Swapping side chains on a nanobody against Asterias POP5-like protein

The surface that the starting nanobody covered combined exposed aromatic side chains with a cluster of arginines and the beginning of the target chain. The target was the ribonuclease P/MRP protein subunit POP5-like from Asterias, possibly a single domain of it. All structures and binding outcomes here are computed predictions, untested by experiment.

Target sequence: MVRLKNRYFLCEMVFEDPNSRAFSIVTQNIYAAVKSKVRDTHGDYGLAAISWGLSVRYLNSHTGLVMIRVRRHHQKILGSTLPFITSIARCPLSLRTIHVSGTIRSCQKFLVKFNRQQLVVLLRQCKTKEERIQVKESIKKCSVLAKEKKSHNTASGNTSFS

Starting nanobody: QVQLAESGGGLVQAGGSLRLSCAASGRTDNLYEMGWFRQAPGKERDFVAGINVEYDAPYYADSVKGRFTITRDNYKNTLYLQMDSLKPEDTAVYYCKGDLDDDDDDDDYPVWGQGTLVTVSS

Co-folded model of the target and the binder:
């Protein structure tokens, strides 16, 4: 049985307005924005090539982190397209690729390290006790990326890596 | 294990219509992508239409856009391809494909049907 090889692009959403948050952005918005920009940069041929197997596997609205899966053979299409995305769901932002990997395990290791650094920054930005609790719980859940899958269809922020 | 079984192929005159079906059986809960490919005699297998199961998002090869419609019945685990305005160039063996996400592995697995022949006469 031939195995399908993937690449995982871990990206940070960097908002043009520093007060903007990813709370209104869902994985479907990111998926649509990527496909639209691939069509702009690589034409309908590039869009057709990348569409099979393209998925947004992870989104954390507190950290702004996104993981995008693409087939290995088409990773250059995705990699060259991502820098040209300037908005998602009408929210101005850019995507900064911070890690590219062939395995979810490598992304998990990177996320644990990255999230520790981000926790300090995010806690300093919290104004209420409830905000601090939400941030801590969000980052804690991110750290168990591959072992907590129950559904591929959950899109409500950082609760699932399906 | 997942199995795919196509049906609905046959002989049709140019300008006619056919509807292909692909019944998925077995452990189908991990299917995340499904679609249709075709292979004309002496040619490589070409993409026709696909659907992302998570987003219910169909997409098409340029050669069939506007003429073919892919749909999925989640309750029956059945994928459909409605083919309208058929041309002799559409003559091929049509294959159903599904990609499975292995929850415990970073690799995914493709599954293919056996194919169904569509012949479009002029």
């Amino acid at each position: 049985m031939v195995r399908l090889k993937n690449r995982y692009f871990l990206c940070e959403m960097v908002f043009e307005d520093p007060n903007s948050r990813a709370f209104s952005i869902v994985t479907q918005n990111i998926y649509a924005a990527v496909k639209s920009k691939v069509r702009d940069t690589h034409g309908d041929y590039g869009l057709a090539a990348i569409s099979w197997g393209l998925s947004v596997r992870y989104l954390n609205s507190h950290t702004g982190l996104v993981m995008i899966r693409v087939r290995r053979h088409h990773q250059k299409i995705l990699g060259s397209t991502l820098p040209f995305i300037t908005s998602i769901a009408r929210c101005p932002l850019s995507l900064r690729t911070i890690h590219v990997s062939g395995t979810i395990r490598s992304c998990q290791k990177f996320l644990v390290k990255f999230n520790r650094q981000q926790l300090v920054v995010l806690l300093r930005q919290c104004k209420t006790k409830e905000e601090r609790i939400q941030v801590k719980e969000s980052i804690k859940k991110c750290s168990v990326l591959a072992k907590e899958k129950k559904s591929h269809n959950t899109a409500s922020g950082n609760t699932s890596f399906s | 294990q997942v199995q795919l079984a196509e049906s609905g192929g046959g002989l049709v005159q140019a300008g006619g219509s056919l509807r292909l079906s692909c019944a998925a059986s077995g452990r189908t809960d991990n299917l995340y992508e499904m679609g249709w490919f075709r292979q004309a005699p002496g040619k490589e297998r070409d993409f026709v239409a696909g659907i992302n199961v998570e987003y219910d998002a169909p997409y098409y090869a340029d050669s069939v856009k506007g003429r073919f419609t892919i749909t999925r019945d989640n309750y029956k685990n059945t994928l459909y391809l409605q083919m309208d305005s058929l041309k002799p160039e559409d003559t091929a063996v049509y294959y159903c494909k599904g990609d499975l996400d292995d929850d415990d592995d970073d690799d995914d697995y493709p599954v293919w049907g056996q194919g169904t022949l569509v012949t479009v006469s002029s």

Numbering runs sequentially along each chain, without an antibody scheme. At the start, CDR2 lay against the target helix bearing T27, Q28 and Y31. Binder E33, F37, F47, Y59, K97 and D99 surrounded target W52, and the aspartate-rich CDR3 reached target R3, L4, R57, R69 and R71. Each step made several swaps in the binder and was compared with the current lead, the best design up to then.

Step 1. V53I+E54Q+Y55F, all in CDR2, had a positive predicted effect. E54 had rested against target N153, whereas Q54 hydrogen-bonded to the backbone of target V56. F55 kept the tyrosine's contacts with target T27, Q28 and Y31 and added V56. Position 53 made no lasting contact either way. A neutral amide and a less polar ring apparently suited this patch, and all three swaps were carried forward.

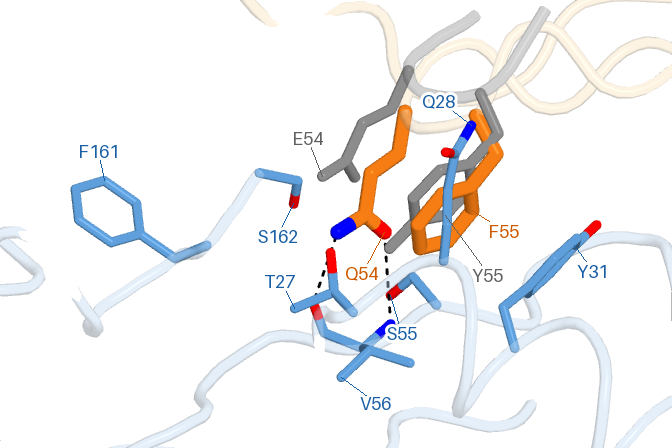
Y55F and E54Q near target T27, Q28, Y31 and V56, with old side chains gray, new ones orange and target residues blue. The close-ups each come from a single predicted structure, whose polar contacts are dashed; the text follows the consensus of the predictions, so the two can differ.

Step 2. For D99I+D105Y+P110Q, in CDR3, the predicted effect was strongly negative. I99 still touched target L4 and W52 but could not reproduce the aspartate's hydrogen bond to W52 or salt bridge with R71. Y105 gave up a salt bridge with target R3, while Q110 added contact with target V2. Removing acids from a basic surface probably outweighed that gain.

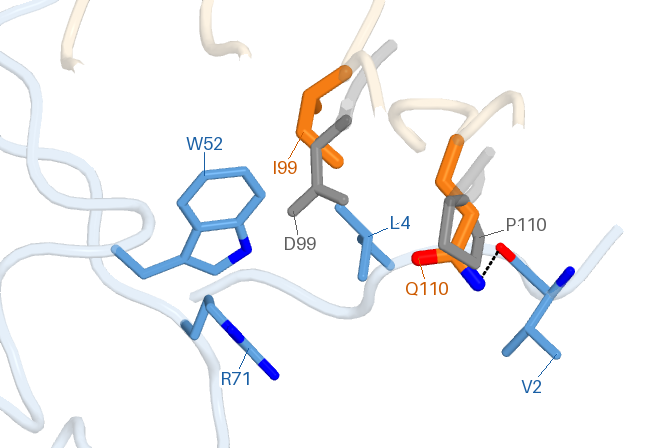
D99I and P110Q with target V2, L4, W52 and R71.

Step 3. N52F+Q54Y+D108L had a large negative predicted effect. No reliable binding arrangement emerged, so only the old contacts offered clues. N52 and Q54 had hydrogen-bonded to the backbone of target L54 and V56, and D108 had engaged target N6, R69 and R71. Rings and a leucine were probably poor substitutes for these polar groups.

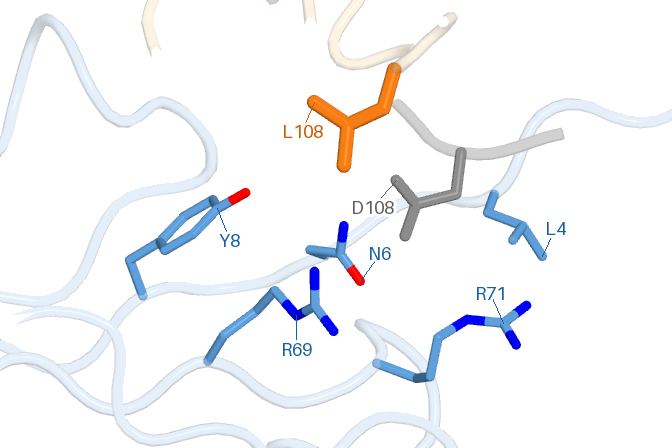
D108L with target L4, N6, R69 and R71.

Step 4. The predicted effect of M34W+K97W was also strongly negative. In CDR1, M34 had grazed target W52, and W34 made no stable contact. In CDR3, W97 lay against that tryptophan as the lysine had. The binder shifted, however, and its F47 and Y59 lost interactions with the same residue, suggesting that the extra bulk disturbed the fit.

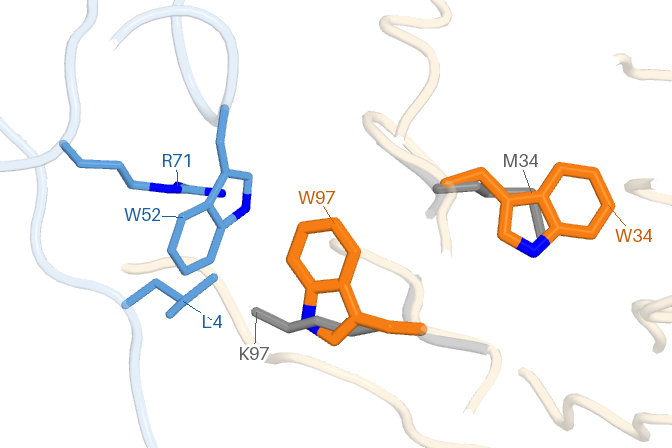
K97W and M34W near target L4, W52 and R71, with the old binder overlaid on the new pose.

Step 5. E33D+P110A gave a positive predicted effect. The shorter D33 in CDR1 still touched target W52 and bonded to the backbone of target G53. A110 kept its contact with target L4 and gained a backbone hydrogen bond with V2, plausibly because alanine has the amide hydrogen that proline lacks. Binder D106 also moved from target I104 to a salt bridge with R105. This design became the current lead.

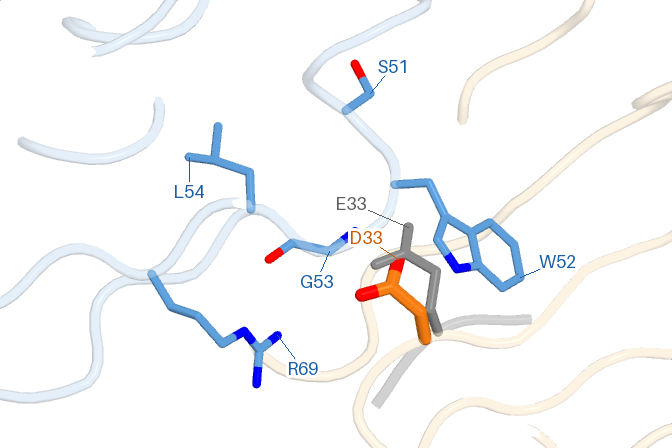
E33D with target W52, G53 and R69.

Step 6. With N30S+Q54W+D106Y, the predicted effect was sharply negative. The complex could not be modelled with confidence. N30 in CDR1 had made no regular contact, so the likelier causes were removing the Q54 amide that bonded to target V56 and the D106 charge that paired with target R105.

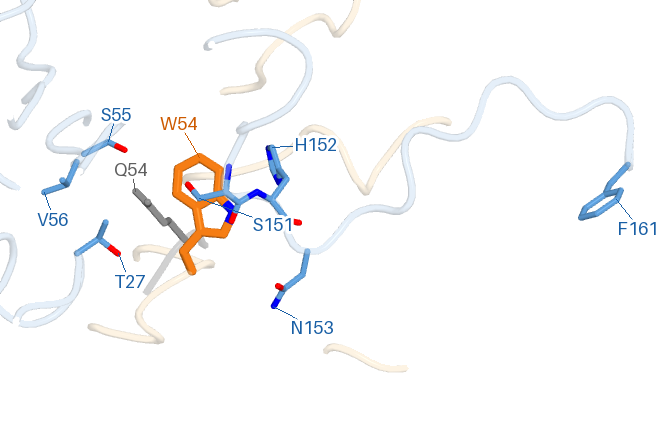
Q54W near target T27, S55 and V56.

Step 7. Q54F+A57V, both in CDR2, had a heavily negative predicted effect. Again the binder found no dependable placement. A57 had sat against target Y31, and valine may have altered that fit, but the recurring feature was a ring replacing the hydrogen-bonding glutamine.

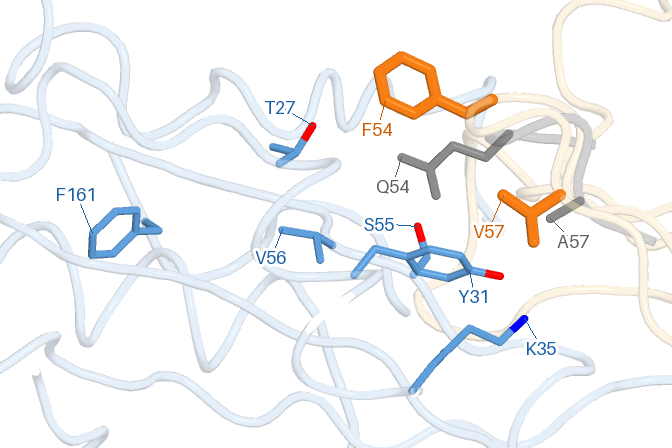
Q54F and A57V with target Y31, K35, S55 and V56.

Step 8. Changing CDR1 by L31I+Y32F+D33T produced a large negative predicted effect. Position 31 stayed off the target, F32 touched target R71 as well as R69, and T33 bonded to the backbone of target W52 instead of G53. The binder moved, bringing its D62 near target D44 and its K65 near target R39. These like-charge pairs, and the loss of an acid near the arginines, may have contributed.

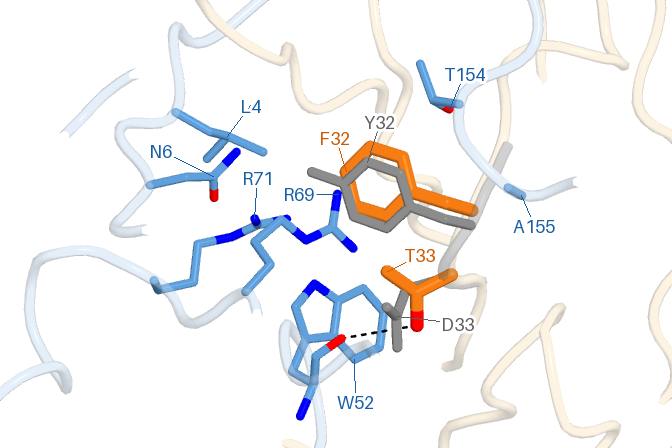
Y32F and D33T with target W52, R69 and R71.

Step 9. L31H+Y109M was negative in its predicted effect. H31, like the leucine, had no stable target partner. M109 in CDR3 still lay against target M1 and R3 but lost the tyrosine's hydrogen bond to R3. As the binder shifted, its D101 and D106 lost salt bridges with target R57 and R105. New bonds, including one from D108 to target R71, apparently did not compensate.

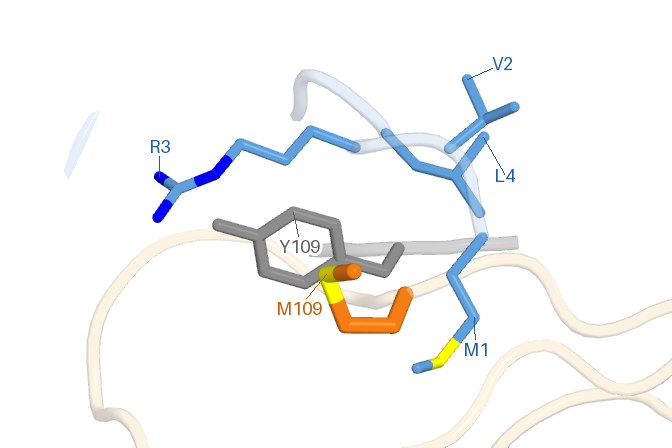
Y109M beside target M1, V2, R3 and L4.

Step 10. The predicted effect of D33E+F55L+A110P was severely negative. No trustworthy pose remained. Two swaps simply reversed step 5, so this design differed from the step 1 lead only by F55L. That implicated the leucine, which presumably could not cover target T27, Q28, Y31 and V56 as a flat ring did.

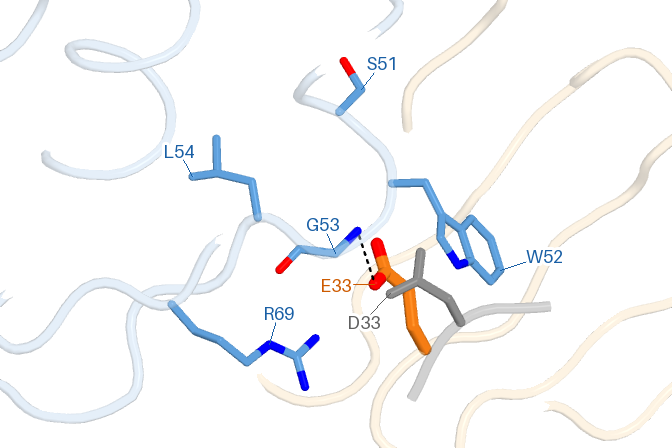
D33E with target W52, G53 and R69.

Step 11. Y32W+I53V+Q54F brought a strongly negative predicted effect. The binder's placement was uncertain. Valine at 53 had been tolerated at the start, leaving the larger ring beside target R69 and the removal of the amide that bonded to target V56 as the main suspects.

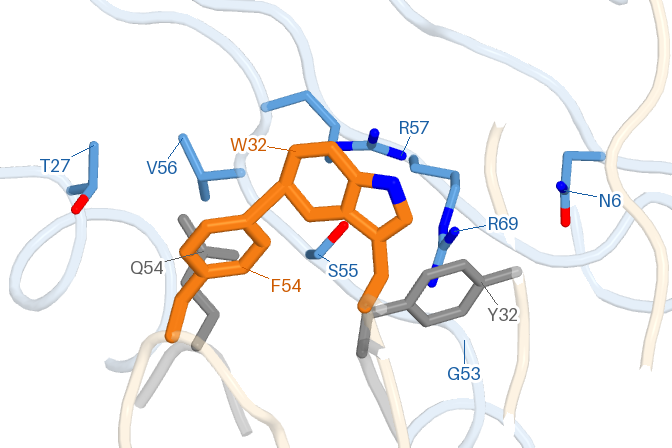
Y32W and Q54F with target S55, V56, R57 and R69.

Step 12. For Q54L+D105M+Y109F, the predicted effect was negative by a wide margin. L54 lost the bond to target V56, and neighbouring F55 lost contact with that residue too. M105 dropped a marginal contact with target R3, while F109 still touched target M1 and R3 but no longer hydrogen-bonded. Even a nonaromatic replacement at 54 seemed to loosen CDR2.

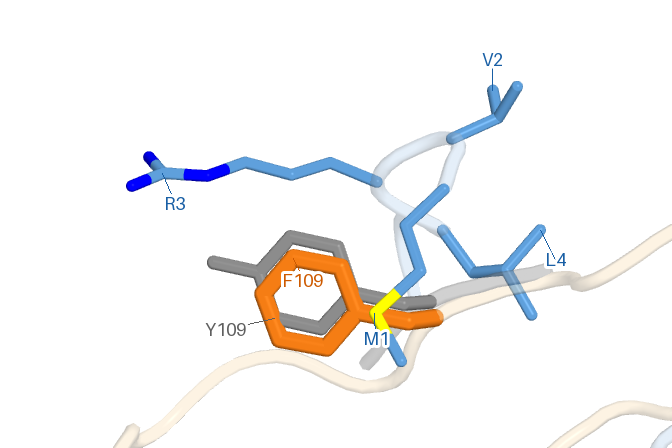
Y109F beside target M1, V2, R3 and L4.

Step 13. N52I+D106K+D107A had a large negative predicted effect. No credible complex was obtained. The swaps removed the amide bonded to target L54, put a positive charge where an acid had paired with target R105, and deleted the acid paired with target R3. Any of these could have been responsible.

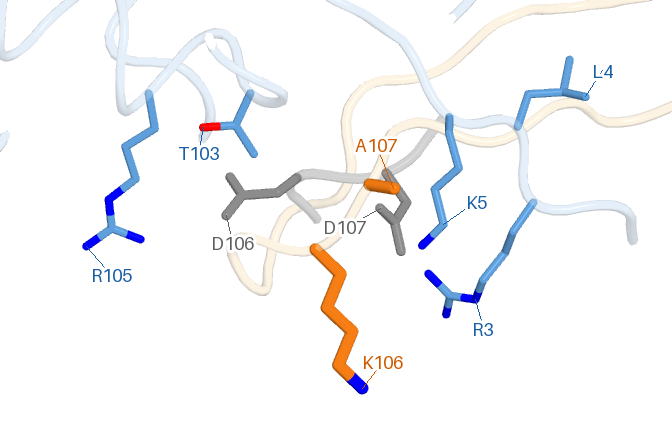
D107A and D106K with target R3, K5, T103 and R105.

Step 14. The predicted effect of I53L+Q54H+D99N was deeply negative. In a shifted pose, L53 brushed target S151, and H54 left target V56 for E148, K149 and K150. N99 still touched target L4 and W52 but lost the bonds to W52 and R71, and binder K97 came close to the like-charged R71. Together with step 2, this suggested that position 99 needed its charge as well as its shape.

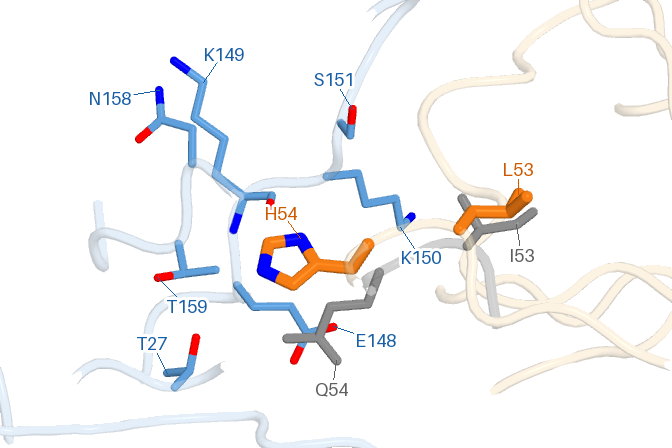
Q54H and I53L with target E148, K149, K150 and S151.

Step 15. Y32S+A57S+D105N had a positive predicted effect. S32 only skimmed target R69 and R71, S57 stayed against target Y31, and N105 gave up a faint contact with target R3. These contacts did not explain the gain, which may have come from the binder resettling. Its D103 gained a salt bridge with target R57 and contact with I104, while D106 traded its R105 salt bridge for a bond to the I104 backbone. All three swaps entered the current lead.

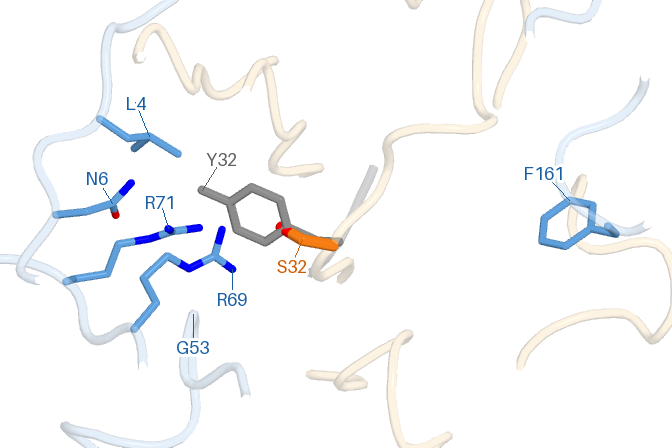
Y32S near target N6, R69 and R71.

Step 16. In CDR3, D103L+D108I+Y109D gave a negative predicted effect. L103 lost the salt bridge with target R57. I108 kept the backbone bond with target L4 but lost the side-chain bonds to N6 and R69. D109 touched target M1 as the tyrosine had. Nonpolar contact apparently could not replace the two charge pairs.

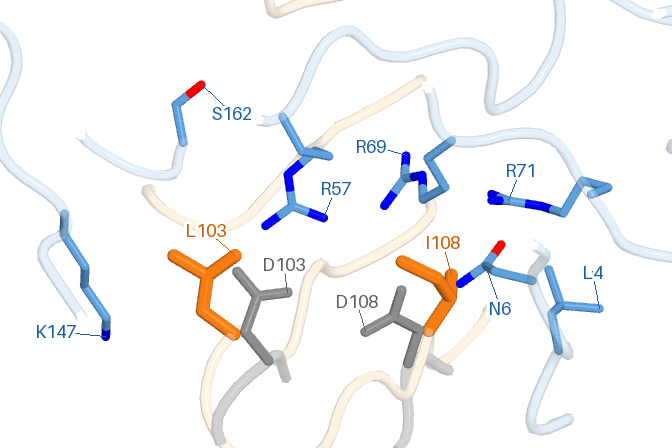
D108I and D103L with target L4, N6, R57, R69 and R71.

Step 17. With R27L+S57F+D101E, the predicted effect was negative. Position 27 in CDR1 remained away from the target, F57 added target K35 to its Y31 contact, and E101 kept the salt bridges with target R57 and R69. Binder D33 gained a salt bridge with R69, while Q54 lost a hydrogen bond to target S55. These mixed changes left the cause unclear.

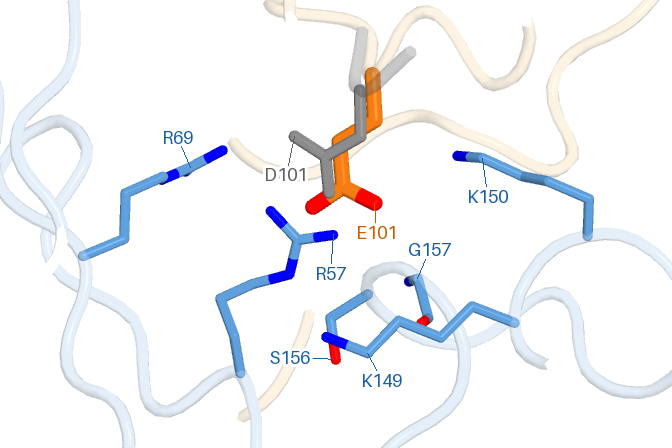
D101E with target R57 and R69.

The best design was the step 15 lead, carrying Y32S+E33D+V53I+E54Q+Y55F+A57S+D105N+P110A. Its interface was modelled with confidence, and its predicted binding was far better than the starting nanobody's.

Final nanobody: QVQLAESGGGLVQAGGSLRLSCAASGRTDNLSDMGWFRQAPGKERDFVAGINIQFDSPYYADSVKGRFTITRDNYKNTLYLQMDSLKPEDTAVYYCKGDLDDDDNDDDYAVWGQGTLVTVSS

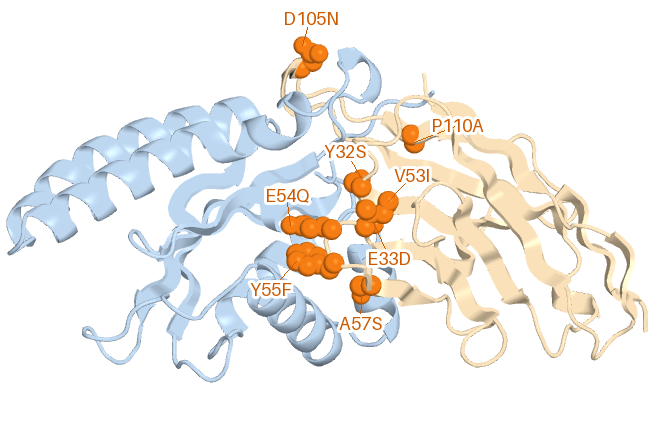
The final complex, with the target pale blue, the binder pale orange and side chains that differ from the start as orange spheres.

For this target, the predictions favor a binder that surrounds target W52 with D33, F37, F47, Y59, K97 and D99. In CDR2, they favor amides at 52 and 54 to bond with the backbone of target L54 and V56, and an aromatic ring at 55 against the target's Y31 helix. In CDR3, they favor acids facing target arginines: D99 with R71, D101 and D103 with R57, D101 and D108 with R69, and D107 with R3. Backbone bonds from binder 108 and 110 held target L4 and V2, with alanine at 110, and small serines were accommodated at 32 and 57.

The changes to avoid, on these predictions, are rings or leucine at 54, leucine at 55, tryptophans at 34 and 97, and loss of the paired acids, although the loosely engaged D105 could be replaced. Because swaps came in groups, most of these preferences remain inferences from recurring patterns.